# Designing a minibinder against an Escherichia coli flavin oxidoreductase

Target, an E. coli NADH:flavin oxidoreductase/NADH oxidase N-terminal domain-containing protein: MILVITGCTYVTPSGIGFTHEFAAYDDRFINSLEKLAAAAKSGGAPAILQIFHAGNKAIPELVPNYDVISASASSVKSGDFMKRVVQSREMTENEIQETIRAFGDVTKRAIKAGFDGVELHGAHGFLLQNFFSPLFNQRNDRWGGDLEGRMRFPLAVLQEVKKWQRISIPLK

Starting binder, 80 residues: SMPLAKPGKDADGNTIYFLFANLSDDDDDDDDDNIVIFVLIDDGDDLKAHPATAEDLKDYSKDDLREMRKAAEGVRFFNR

In silico complex, binder last:
């Protein structure tokens, strides 16, 4: 089965990782998402919206208050497109919970806009990887530490998206 | 990246997935030593997870798991 997977769509204003990404974090973007879904489906294939948050590779000039957020404070090179050092701040508990909810909210908007599903951006993982990798996650609370703690955020995101859709393995 | 593979069902009939988490900060790094496997258990309503133990993986060789990871896709969700 052939799918049409759209380009990266960020789930909160703090999650923009590329200058031309689509936003999906607010209901005002639903009309744009509808147009994207219709275009992706125009050949008869199902349409999948890729959703993500850039984490410590977000673009400081494009996020609110130049405030780049991640699992832990860090100074890391941006993704291969930006190739610069980005300073990030450790997310608060409230920001973690808001971000988990945002993944679910964008999933609901994708459904309303006519997408057949979503994909968590698997190639880079940005914020999700910021939490599960011990290189980027040095938190001392329940969202860090051992592997179970570091995976807690990525798994909470998966569960939040699953509330609105089912997990599927595509046919070859 | 977090490829997902579906190895089957558990004794209670729940759907079991293996989630392959790459701990490297570079998606081009395909070294098996950087891969951690999680068992995801989907009972229809909830998704539970734990790190895979030797018991969870006993029926799969290292080559089997590598083949599963390479064939797996990113985590995709479809409308119910």
């Amino acid at each position: 089965m052939i799918l049409v997977i759209t380009g990266c769509t960020y789930v909160t204003p703090s999650g923009i990782g590329f200058t031309h990404e689509f936003a999906a974090y607010d209901d005002r973007f639903i009309n744009s998402l509808e147009k994207l879904a219709a275009a992706a489906k125009s050949g008869g294939a199902p349409a999948i919206l890729q959703i993500f948050h850039a984490g410590n590779k977000a673009i400081p000039e494009l996020v609110p208050n130049y405030d780049v957020i991640s699992a832990s404070a860090s100074s890391v090179k941006s993704g291969d497109f930006m190739k610069r050092v980005v300073q990030s701040r450790e997310m608060t508990e409230n920001e973690i919970q808001e971000t988990i909810r945002a993944f679910g909210d964008v999933t609901k908007r994708a459904i309303k806009a006519g997408f057949d599903g979503v994909e968590l951006h698997g190639a880079h993982g940005f914020l999700l990887q910021n939490f599960f990798s011990p290189l980027f996650n040095q938190r001392n609370d329940r969202w860090g530490g051992d592997l179970e703690g570091r995976m807690r955020f990525p798994l909470a995101v998966l569960q939040e998206v699953k509330k609105w859709q089912r997990i599927s393995i595509p046919l070859k | 990246s977090m490829p997902l593979a579906k190895p089957g069902k558990d004794a209670d009939g729940n759907t079991i997935y293996f989630l392959f988490a790459n701990l490297s900060d570079d998606d081009d790094d395909d070294d098996d030593d950087n891969i951690v496997i999680f068992v995801l258990i989907d009972d229809g309503d909830d998704l539970k997870a734990h790190p895979a133990t030797a018991e969870d993986l006993k029926d799969y060789s290292k080559d089997d798991l590598r083949e599963m990871r390479k064939a797996a896709e990113g985590v995709r969700f479809f409308n119910r």

The target site combines a hydrophobic helical face (L147, M151, L155, L158), a strand (G117 to L120) and loops around P134 and I167. Below, residues numbered above 80 are the target's, and the rest are the binder's unless stated otherwise. All structures and binding changes are computed predictions, not measurements.

1. L4N replaces a loop leucine that rests against target I169. Predicted binding is much weaker, and the binder has no reliable placement. A polar amide probably suits this hydrophobic contact poorly.

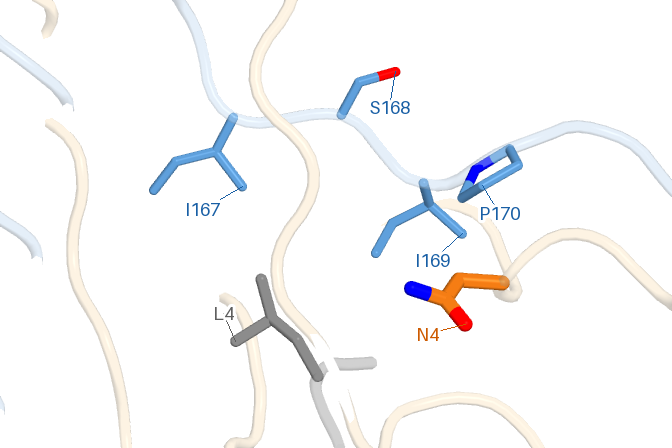
L4N overlaid on the parent's pose near target I167 to P170, with the old side chain gray, the new orange and the target blue. Dashes in these pictures mark polar contacts in a single prediction; only those that persist from model to model count as bonds in the text.

2. L4R, F38N, D46G and L47I alter the I169 contact, a loop aspartate near K162, and two strand residues covering the helical face. They are predicted to diminish binding sharply. No dependable complex emerges, but lost hydrophobic packing is a plausible cause.

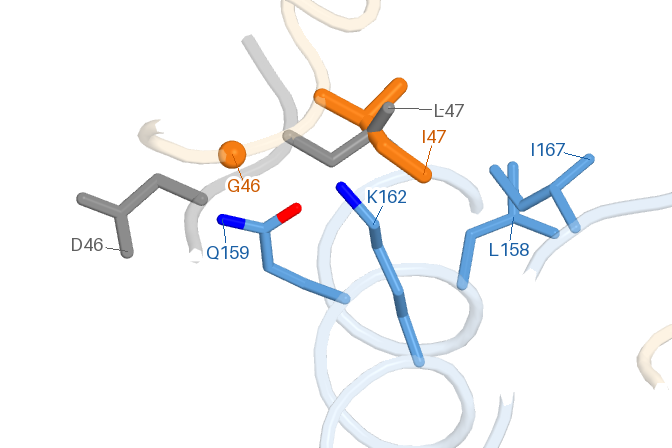
L47I and D46G beside target L158, Q159, K162 and I167.

3. D27E, F38Y, F77N and F78W change residues touching, respectively, target H124, the helical face, a pocket around V118, and target L3 and I48. Predicted binding is weaker, with an uncertain pose. Removing the F77 ring from its pocket is one suspect among the four.

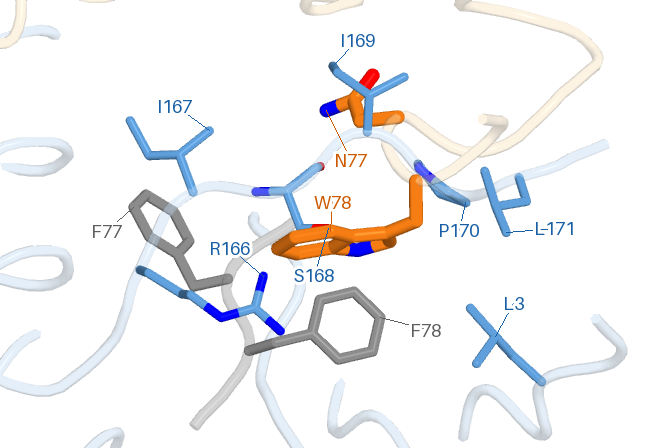
F77N and F78W overlaid on the parent's pose near target L3 and R166 to L171.

4. M2N, D25E, F38V and D42Y replace residues contacting F132, L135, M151 and K162, respectively. Predicted binding falls steeply. The binder cannot be placed reliably; losing hydrophobic bulk and the D42 salt bridge to K162 may both contribute.

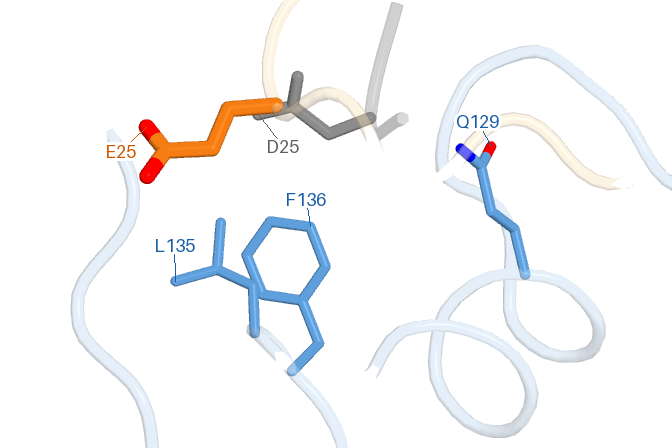
D25E beside target Q129, L135 and F136.

5. Y17F removes a hydroxyl from a strand residue lying on I167 and I169, while G44D replaces a loop glycine whose backbone hydrogen-bonds to K162. The pair is predicted to boost binding and enters the parent sequence, the best design so far. F17 meets I167 and S168, and D44 keeps the backbone bond. Either a less polar ring or a negative charge near lysine could help.

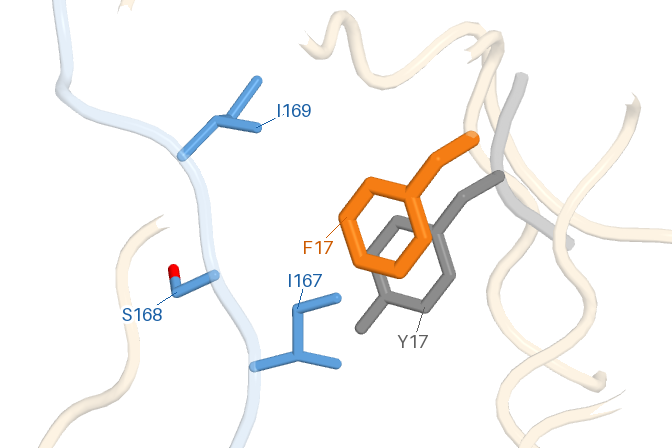
Y17F beside target I167, S168 and I169.

6. K6H, T15D, L23R and F78W change a loop residue on I169, a strand residue without lasting contacts, a loop residue on F132 and P134, and the ring on target L3 and I48. Predicted binding is stronger, and all four are carried forward. W78 additionally reaches target P46 and D116 and hydrogen-bonds to S168. Its larger ring may explain the gain, although it is not tested alone.

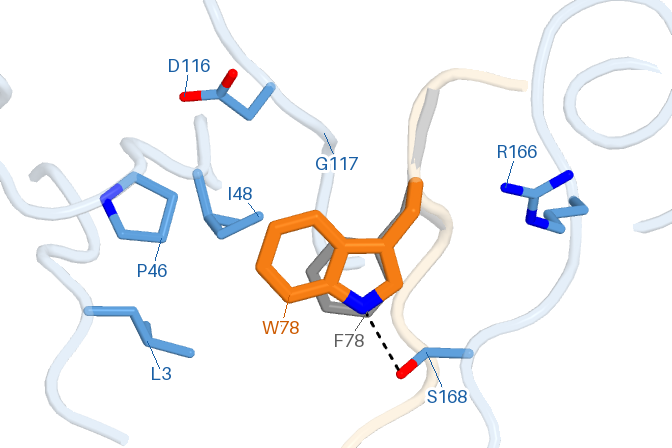
F78W among target L3, P46, I48, D116 and S168.

7. A49S adds a hydroxyl to a strand alanine facing L155. This is predicted to diminish binding greatly. Serine still touches L155, so the likely cost is burying a polar group against leucine; the H6 contact with I169 also disappears.

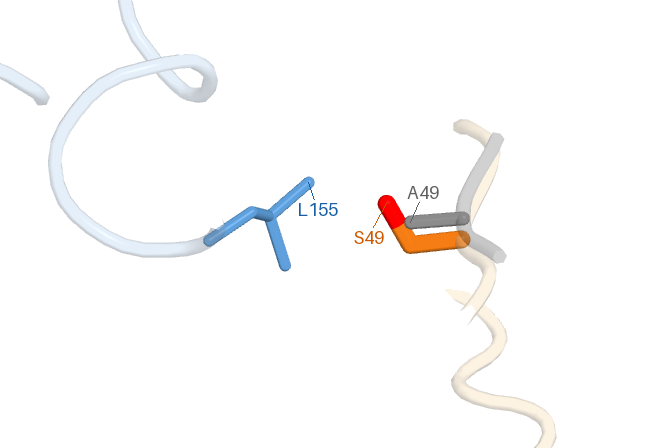
A49S beside target L155.

8. R23L restores leucine where arginine lies against F132 and P134. Predicted binding is stronger, and this becomes the parent sequence. Leucine keeps those contacts and the backbone bond to S133, and probably suits the nonpolar patch better than a charged residue. The gain in trial 6 thus seems to have come despite L23R.

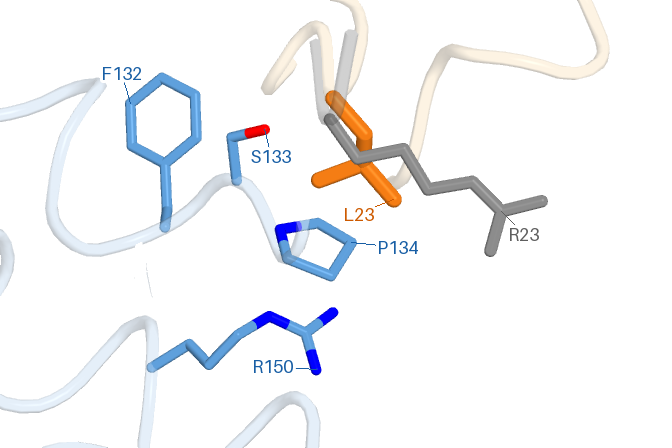
R23L beside target F132, S133, P134 and R150.

9. W78F shrinks the ring reaching target P46, and N79P replaces a loop residue hydrogen-bonded to F115, D116 and Q165. Together they are predicted to diminish binding. F78 covers less surface, while proline, lacking a backbone NH, loses the asparagine's bonds. Either loss could be responsible.

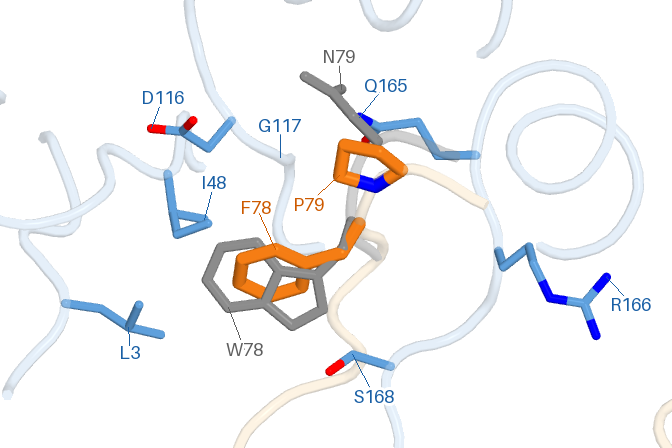
W78F and N79P among target L3, I48, D116, Q165 and S168.

10. D27E lengthens a loop residue on A123 and H124, and L47V shortens a strand residue on L158, K162 and I167. Predicted binding is much weaker. Both retain most partners, so local contacts explain little, though M2, N22 and F38 lose interactions elsewhere.

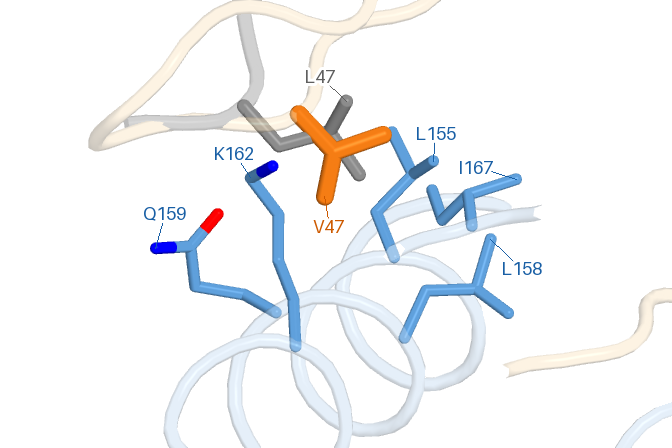
L47V beside target L158, Q159, K162 and I167.

11. F77I replaces the ring enclosed by V118, L120, L158 and V161, and R80V removes an arginine bonded to the K162 backbone. The pair is predicted to diminish binding substantially. I77 keeps its backbone pairing but no longer presses against V118 or L120, and V80 makes no lasting contact. An underfilled pocket may be part of the cost.

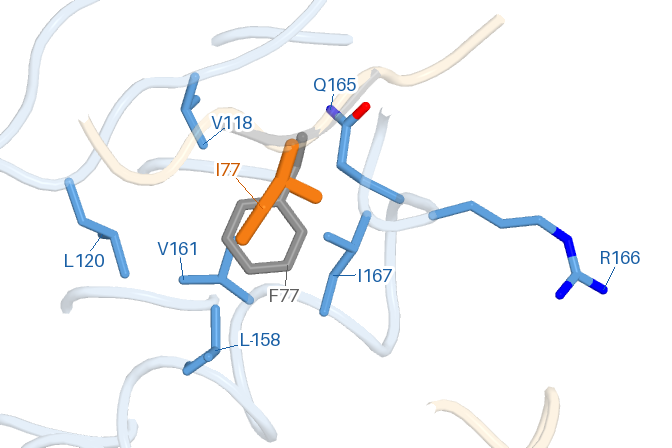
F77I among target V118, L120, L158 and V161.

12. L4D puts a charge where leucine grazes I167, and V75I enlarges a loop residue against L120 and L158. Predicted binding drops sharply. D4 only brushes K172, while the I75 side chain trades L120 for I167. Polarity at position 4 may be unfavorable, as in trial 1, but V75I could also contribute.

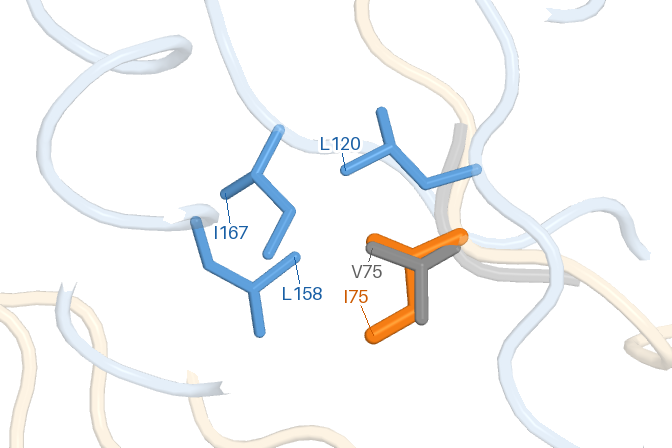
V75I beside target L120, L158 and I167.

13. S1N, D15L, D44Y and N79H alter light contacts with A123 and I169, the residue backbone-bonded to K162, and the asparagine linking F115, D116 and Q165. Predicted binding is far weaker, without a trustworthy pose. Disrupting the N79 hydrogen bonds is one possible reason.

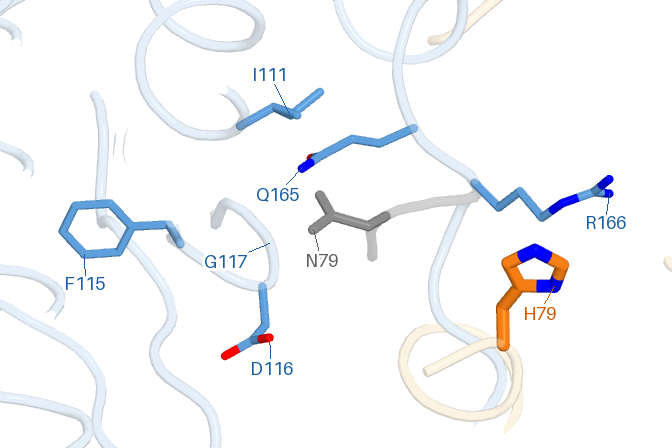
N79H overlaid on the parent's pose near target F115, D116 and Q165.

14. L40N replaces a strand leucine that only skims L155 and L158. It is predicted to diminish binding severely, leaving the pose unresolved. Such slight contacts do not explain this; L40 may instead support the binder's own fold.

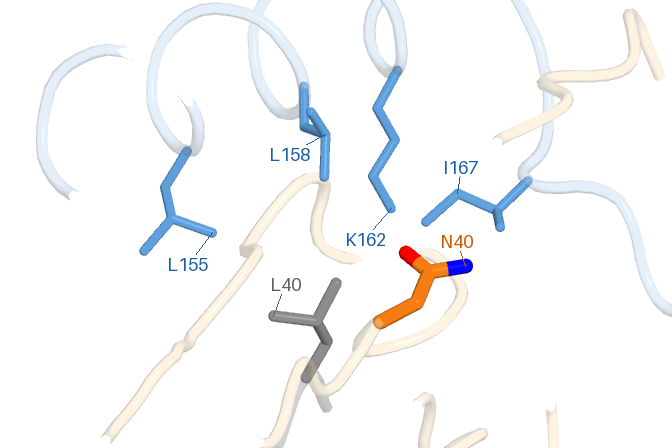
L40N overlaid on the parent's pose near target L155 and L158.

15. M2L, H6A, R76V and W78F change loop residues on F132 and I169, a strand arginine salt-bridged to E119, and the tryptophan bonded to S168. Predicted binding is much weaker. Backbone pairing survives, but the salt bridge and tryptophan's extra contacts vanish, suggesting that this strand's side chains matter too.

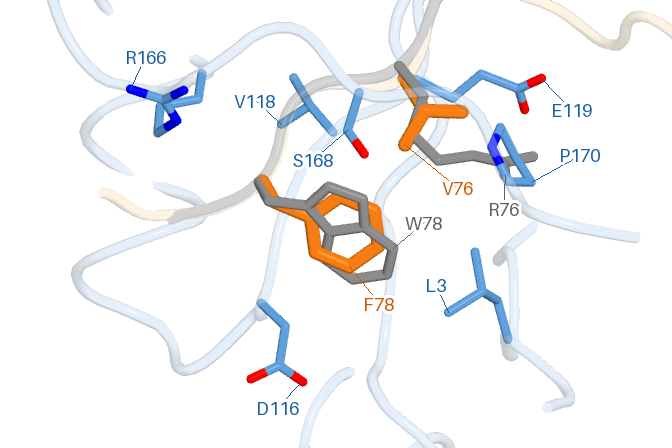
W78F and R76V among target L3, D116, E119 and S168.

16. F17L, P51K, V75F and F77H replace residues on I167, L147, L120 and the V118 pocket, respectively. The set is predicted to diminish binding greatly. No reliable complex is obtained, though crowding at position 75 and polarity at 77 are plausible causes.

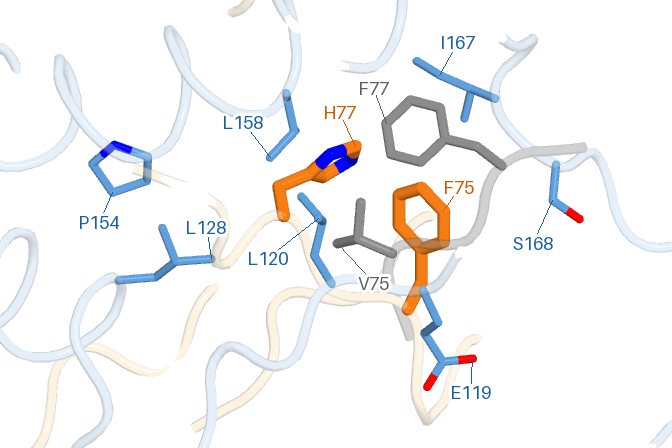
F77H and V75F overlaid on the parent's pose near target L120, L158 and I167.

17. S1M changes the terminal serine near A123, and P51W replaces a strand proline on L147 and E148. Predicted binding is far weaker. M1 settles against A123, W51 keeps only L147, and H6, D27 and D42 lose interactions, perhaps because added bulk shifts the binder.

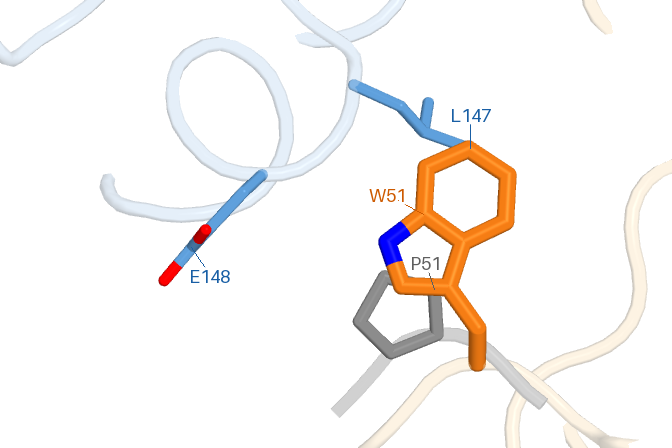
P51W beside target L147 and E148.

18. D15W, F17R, A71G and R80Y alter two strand residues near I169, a helix residue without lasting contacts, and the arginine bonded to K162. Predicted binding weakens markedly. R17 gains a bond to the S168 backbone but sets a charge against isoleucines, and Y80 loses the K162 bond. Either could be costly; W15 and G71 make no steady contact.

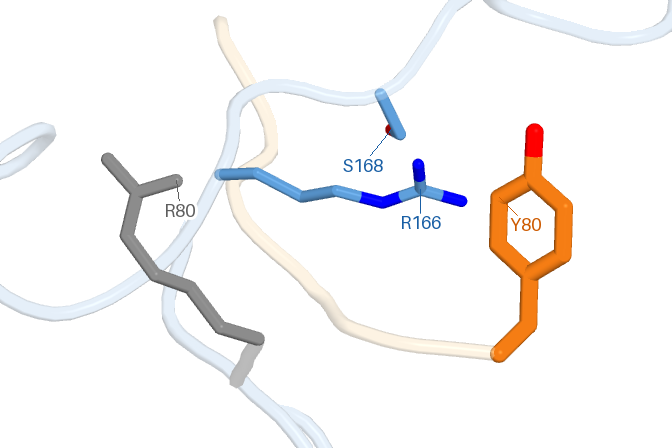
R80Y near target R166 and S168, with the parent overlaid on the variant's pose.

The best design comes from trial 8 and carries K6H, T15D, Y17F, G44D and F78W. Its predicted binding is much stronger than the starting binder's, and its interface is modelled with confidence.

Final binder: SMPLAHPGKDADGNDIFFLFANLSDDDDDDDDDNIVIFVLIDDDDDLKAHPATAEDLKDYSKDDLREMRKAAEGVRFWNR

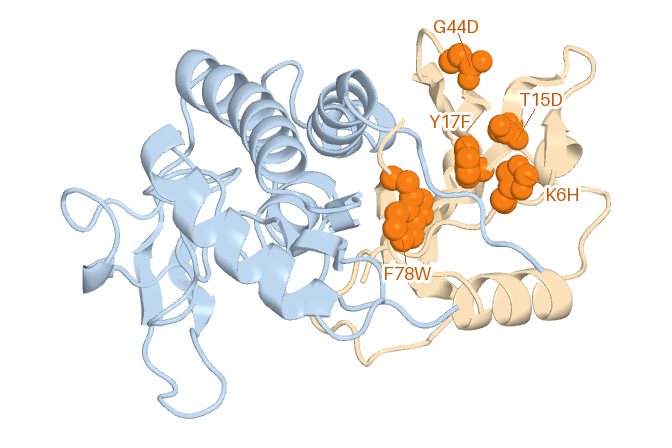
The final complex, with the target pale blue, the binder pale orange and side chains that differ from the start as orange spheres.

The predictions favor a binder whose residues 75 to 79 pair, backbone to backbone, with target D116 to L120 on one side and R166 to S168 on the other. The preferred segment has a compact valine at 75, arginine at 76 for E119, phenylalanine filling the pocket at 77, tryptophan at 78 and hydrogen-bonding asparagine at 79, followed by R80. These preferences are inferred from combined substitutions.

Elsewhere, the favored design covers the helical face with nonpolar F38, L47, A49 and P51, sets F17 against I167 and I169, and places aspartates near K162. Single substitutions give the clearest guidance: predicted binding favors leucine at 4, 23 and 40 and alanine at 49. Polar or charged replacements are best avoided at these positions, even where contact with the target looks slight.